# Side-chain changes in a nanobody designed against nickel-responsive regulator 1

The target is nickel-responsive regulator 1 from unclassified Candidatus Micrarchaeota.

Target sequence: MSNIISISLNEKMLKELDRLRTEMGFSSRSEIIRSALRFMAQETQRKAHPGEAIYIIVYSDSPSFGKVVHGFKRLISAHLHSHLNSGKCMELIIAKGDGKQLSLLAKALLSCKGMEYSKFIYL

Starting nanobody, numbered sequentially along the chain: EVQLQASGGGLVQAGGSLRLSCAASRSDDLILINGWYRQAPGKQRELVASIDILGDTNYPDSVKGRFAISRDNAENTVYLQMNSLKPEDTAVYYCNTEYVGEGEFWGQGTQVTVSS

Folding the sequences together gives this model.
Amino acid sequence: MSNIISISLNEKMLKELDRLRTEMGFSSRSEIIRSALRFMAQETQRKAHPGEAIYIIVYSDSPSFGKVVHGFKRLISAHLHSHLNSGKCMELIIAKGDGKQLSLLAKALLSCKGMEYSKFIYL
Amino acid sequence: EVQLQASGGGLVQAGGSLRLSCAASRSDDLILINGWYRQAPGKQRELVASIDILGDTNYPDSVKGRFAISRDNAENTVYLQMNSLKPEDTAVYYCNTEYVGEGEFWGQGTQVTVSS
């Protein structure tokens, strides 16, 4: 069951809301607001906590990433490695552990030379 | 850059105990695994204990139950407690540390001699 609320915005904020809605292709003001709330919620959940986590990294040639993945193998339930057309590597890792273990895996990945992109999602 | 110094060896009677220490110079890098190895004359170097970044230990059957590896991160030191020593444990013992970014380093050996 959805709830209906009313929001007041000044003229400048309303213009910006409608500009972003059009630019980003949202069908309604409600849709962009829902999207903004999901984004803000994601931003507040950046710290590791017990459970499962997803680690997405892109890196250039470095043997350190393989060593890290191997060293944390006990925690890893799924691992995808792919070679990108650019010659870079992509890793997607799903791991399960307590918050300390999941933070340590994140720290170890960030310690590797050649890191170009990382995204850590704690479920 | 990283230097490992092994110490604590010596002469001990069969059935005795020794504690080896491996002190590392300071490093900001994460440790993937610490290990102790030994090499007797005419034999290949063999692993006798390891402790990884998650704290899991591994021992070959020849020393399991008699040797214990431990780590003091505040002192950058790894220990090998060797109990119920046998003449067959006579060897030069080496410590080894592998870091995430800096790679692998070996200490200089320390002699352990177990007399019957």

All structures and binding effects described here, however plausible, are computed rather than measured.

## 1. L30P

The L30P variant is predicted to bind the target better than the starting design. In the binder's CDR1, leucine rests against target K107 and A108, whereas proline meets K107 and S111. Binder I53, L54 and E98 also gain packing against target G71, R74 and K67, respectively. Proline restricts the backbone and may hold the loop in a shape that suits this helix. The variant becomes the current lead.

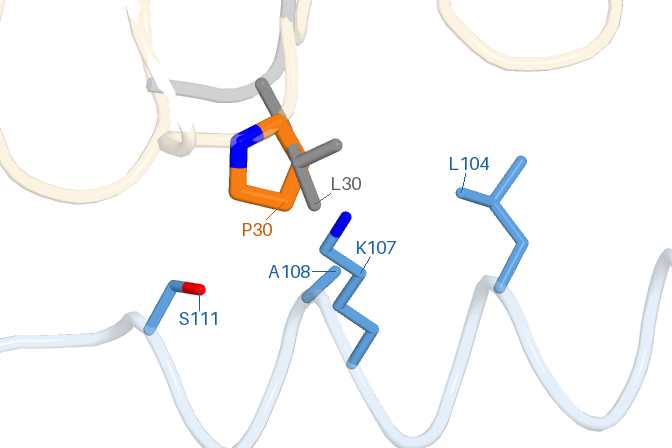
L30P with target L104, K107, A108 and S111, showing the old side chain in gray, the new one in orange and target residues in blue. In every panel, a dashed line is a polar contact in that particular model; a bond that most other predictions lack is treated as absent in the text.

## 2. D52E

In the D52E variant, predicted binding is stronger than in the current lead. The CDR2 aspartate only grazes target G71, and the longer glutamate makes no lasting contact. Elsewhere, backbone hydrogen bonds appear between binder D28 and target K107 and between binder L54 and target R74, suggesting an indirect benefit. The current lead is now L30P/D52E.

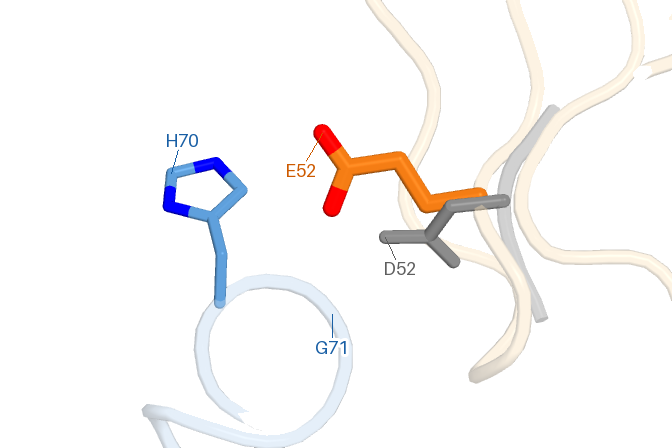
D52E with target H70 and G71.

## 3. L32Y

Modelling of L32Y gives severely impaired binding relative to the current lead. The CDR1 leucine lies against target K67 and V68, while the tyrosine variant cannot be placed reliably. A rigid aromatic ring may fit this site poorly, and the change is dropped.

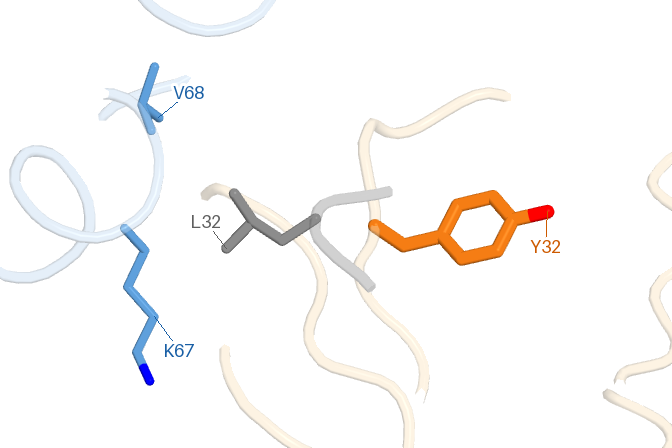
L32Y with target K67 and V68.

## 4. L54D

The predicted effect of L54D is to reduce binding sharply. In the current lead, this CDR2 leucine nestles against target F72, R74 and L75 and shares a backbone hydrogen bond with R74. Aspartate yields no dependable complex. Despite the nearby arginine, a short, charged side chain probably cannot replace the nonpolar packing, so leucine stays.

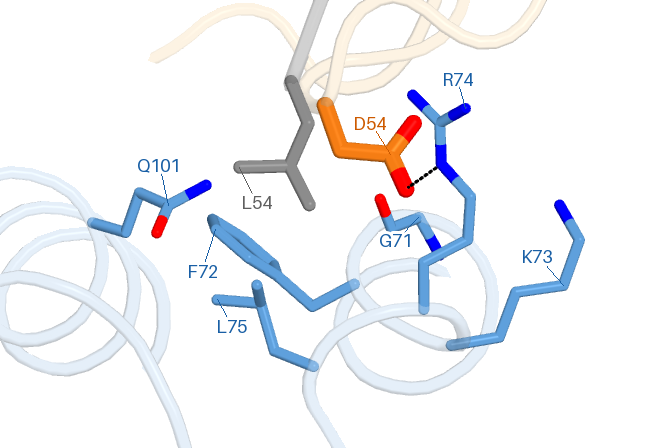
L54D among target residues including F72, R74 and L75.

## 5. P30M

The P30M variant is expected to bind worse than the current lead, in which proline touches target K107, A108 and S111. Methionine keeps these partners and reaches target L104, while binder D29 gains a salt bridge to K107. However, the backbone hydrogen bonds from binder D28 to target K107 and binder V100 to target S64 disappear. Loop geometry may matter more than added contact, and proline is retained.

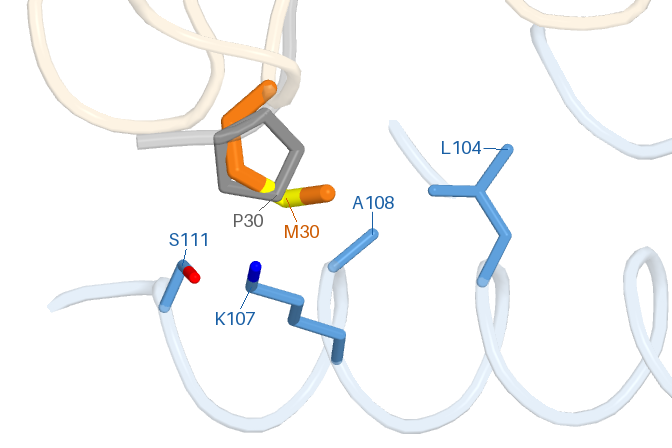
P30M with target L104, K107, A108 and S111.

## 6. V100G

In the V100G variant, computed binding is far weaker than in the current lead. The CDR3 valine sits among target V68, A108, S111 and C112, with a backbone hydrogen bond to S64. With glycine, no reliable binding arrangement emerges. Removing the branched side chain plausibly leaves a gap and loosens the loop. Valine is kept.

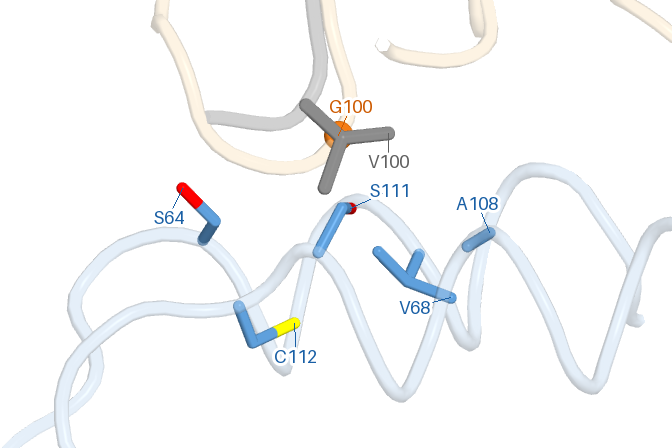
V100G with target S64, V68, A108, S111 and C112.

## 7. L54Y

For L54Y, the prediction is greatly impaired binding. Leucine's fit against target F72, R74 and L75 gives way to an uncertain placement of the binder. Tyrosine offers ample nonpolar surface, but its flat, hydroxyl-bearing ring may be the wrong size or shape. The current lead stands.

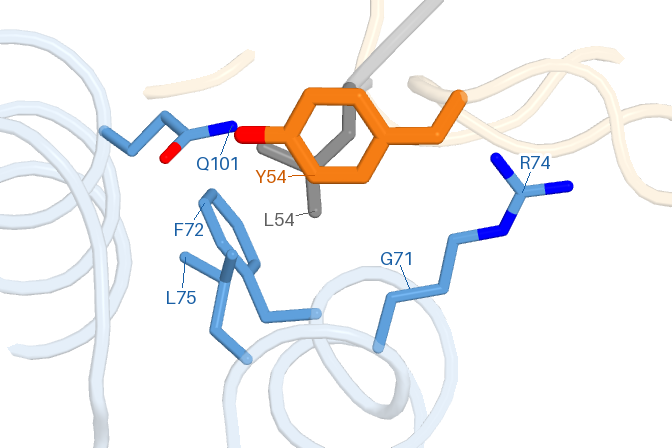
L54Y with target G71, F72, R74, L75 and Q101.

## 8. P30S

What P30S does, in the model, is weaken binding greatly. Proline's packing against target K107, A108 and S111 vanishes, and serine finds no stable partner. The hydrogen bonds from binder D28 and V100 also go, as does the contact of binder I53 with target G71. A small polar residue probably supplies neither the ring's nonpolar surface nor its restraint. The change is discarded.

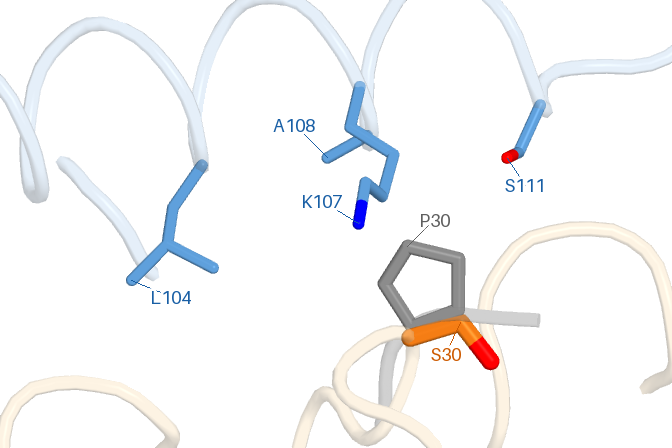
P30S with target L104, K107, A108 and S111.

## 9. L32W

The L32W variant is predicted to bind far worse than the current lead. Tryptophan keeps leucine's partners, target K67 and V68, and extends to G71 and F72. Meanwhile, binder D28 loses its hydrogen bond to target K107, and binder P30 and I53 lose touch with target S111 and G71, respectively. The bulky ring seems to displace its neighbours and is not adopted.

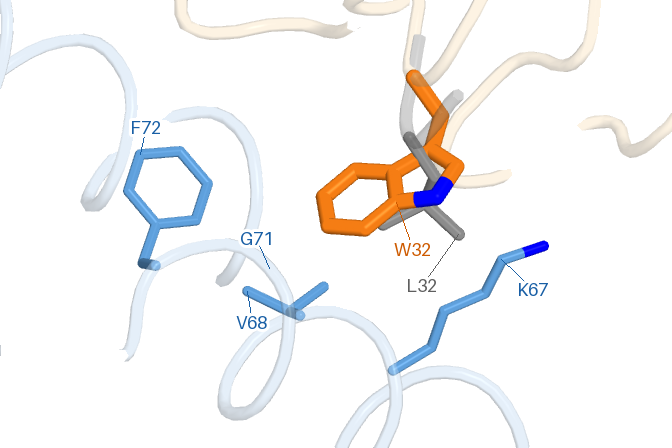
L32W with target K67, V68, G71 and F72.

## 10. I53R

With I53R, the modelled association is much weaker than in the current lead. The CDR2 isoleucine covers a nonpolar patch formed by target G71, F72 and L104, whereas the arginine variant has no trustworthy bound structure. Burying a long, positively charged side chain here is probably costly. Isoleucine remains.

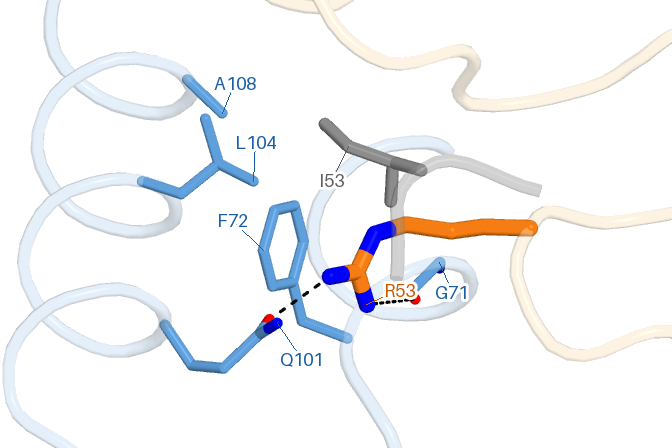
I53R with target G71, F72, Q101, L104 and A108.

## 11. L54W

Modelling of L54W indicates severely impaired binding. Leucine's contacts with target F72, R74 and L75 have no clear counterpart, because the variant cannot be positioned with confidence. As with tyrosine, the result suggests that aromatic bulk is a poor substitute for a branched aliphatic side chain. The current lead is unchanged.

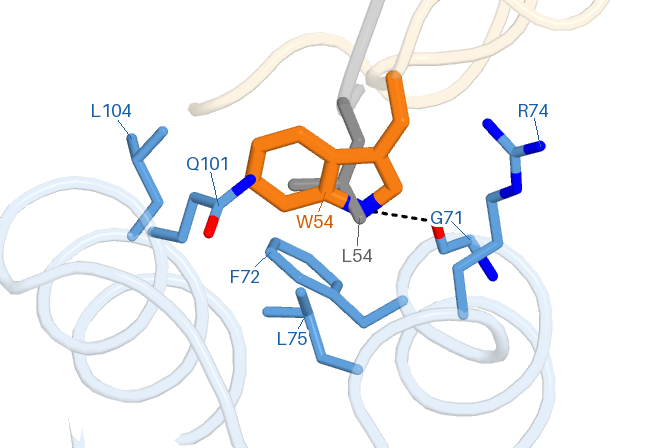
L54W among target residues including F72, R74, L75 and L104.

## 12. L32M

The computed effect of L32M is a large reduction in binding. Unlike leucine, methionine does not settle against target K67 and V68. Binder P30 also loses target S111, although binder E98 gains packing against K67. Together with the aromatic variants, this suggests that position 32 depends on leucine's compact shape as well as its hydrophobicity. Leucine is retained.

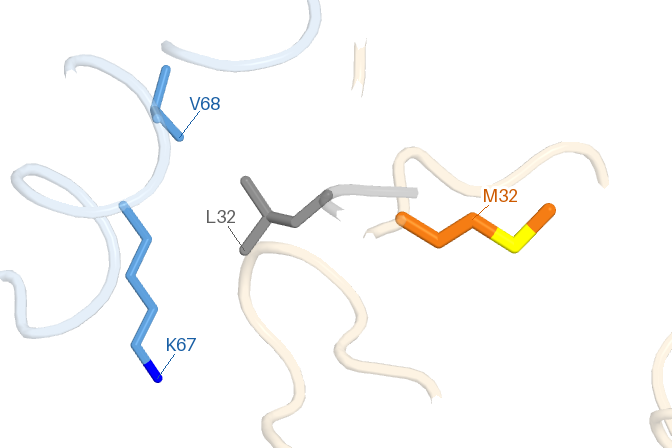
L32M with target K67 and V68.

## 13. P30L

The P30L variant, which restores the starting residue while keeping binder E52, is predicted to bind worse than the current lead. Leucine touches target K107 and A108 but misses S111. As with methionine, a salt bridge forms between binder D29 and K107 while the backbone hydrogen bonds of binder D28 and V100 are lost. V100 also leaves target C112. This supports a loop-shaping role for proline, which stays.

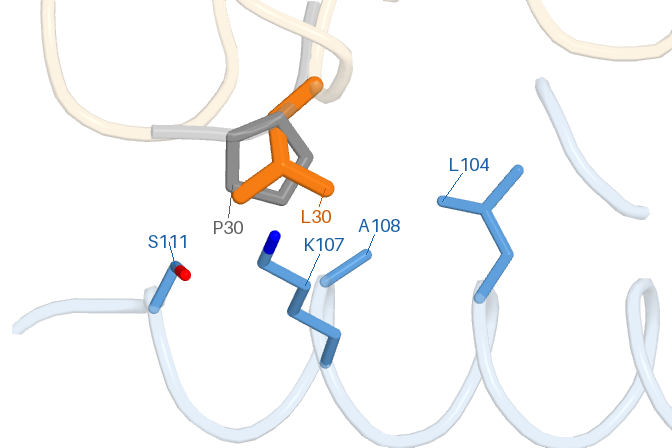
P30L with target L104, K107, A108 and S111.

## 14. L54Q

In the L54Q variant, expected binding is far weaker than in the current lead. Glutamine preserves contact with target F72 and the backbone hydrogen bond to R74, and adds a hydrogen bond to target Q101. It gives up packing against R74 and L75, which the new polar bond apparently cannot offset. The change is dropped.

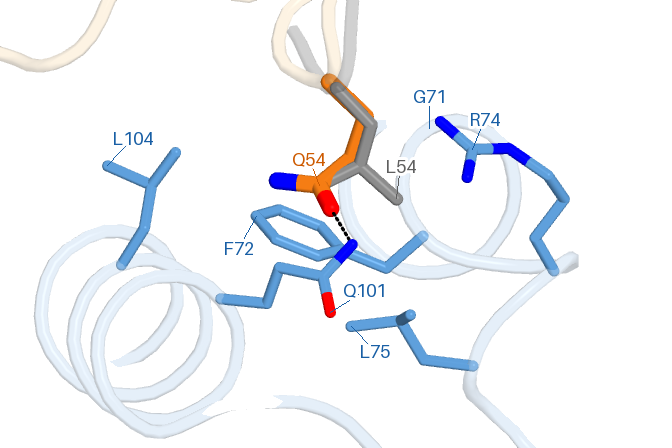
L54Q among target residues including F72, R74, L75 and Q101.

## 15. D56W

For D56W, the model gives impaired binding. The CDR2 aspartate forms a salt bridge with target R74, whereas tryptophan simply leans against it. Binder L54 also loses its packing and backbone hydrogen bond with R74. The negative charge may therefore both attract the arginine and position it for L54. Aspartate is kept.

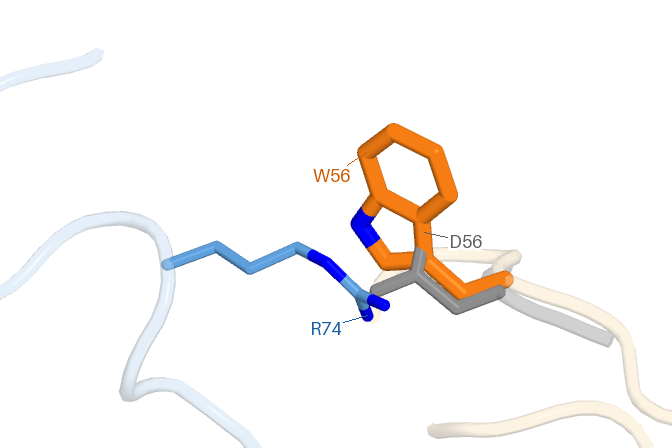
D56W with target R74.

## 16. P30A

The predicted effect of P30A is to reduce binding greatly. Alanine still touches target K107 and A108 and loses only S111, which hardly explains so large a drop. Its smaller surface and freer backbone may both contribute. The change is not carried forward.

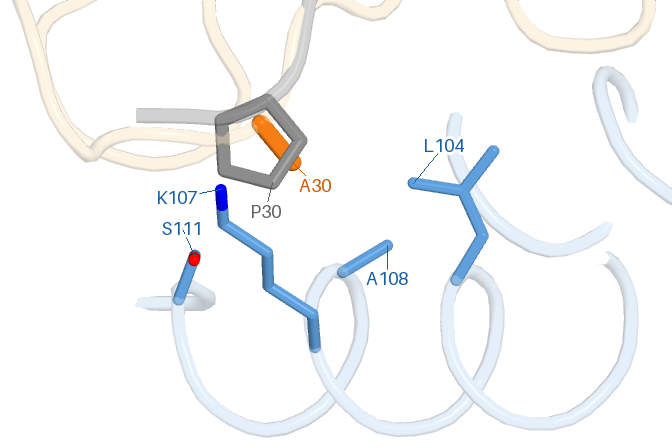
P30A with target L104, K107, A108 and S111.

## Final design and target preferences

The best design overall is L30P/D52E. It is predicted to bind far better than the starting nanobody, with moderate confidence in the modelled interface.

Final sequence: EVQLQASGGGLVQAGGSLRLSCAASRSDDPILINGWYRQAPGKQRELVASIEILGDTNYPDSVKGRFAISRDNAENTVYLQMNSLKPEDTAVYYCNTEYVGEGEFWGQGTQVTVSS

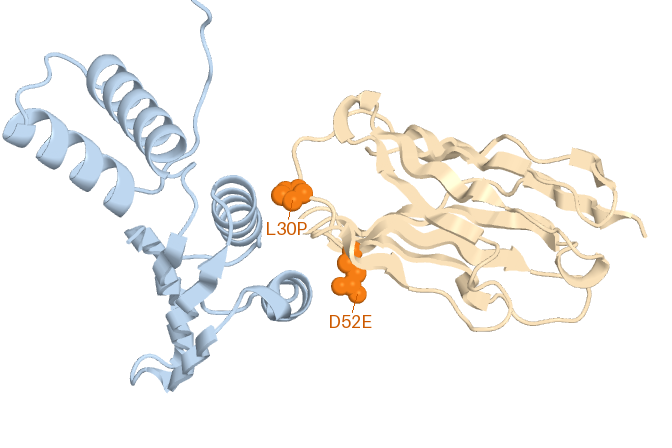
The whole final complex, with the target in pale blue, the binder in pale orange and the L30P/D52E side chains as orange spheres.

The predictions favor branched aliphatic side chains against the target's helices: binder L32 at target K67 and V68, I53 at G71, F72 and L104, L54 at F72, R74 and L75, and V100 at V68, A108, S111 and C112. Around this core, acidic binder residues D56 and E98 pair with target R74 and K67, although E98 itself is untested. Backbone hydrogen bonds join binder D28, L54 and V100 to target K107, R74 and S64, respectively. Proline is preferred at binder position 30 and glutamate over aspartate at 52, possibly because they help seat the loops.

In the binder, the predictions argue against aromatic rings at 32 or 54, methionine at 32, arginine at 53, polar or acidic residues at 54, glycine at 100 and trading the acid at 56 for tryptophan. At position 30, longer nonpolar side chains are disfavored, and small ones much more so. Overall, they favor preserving a snug nonpolar fit and its surrounding polar bonds over reaching for additional contacts.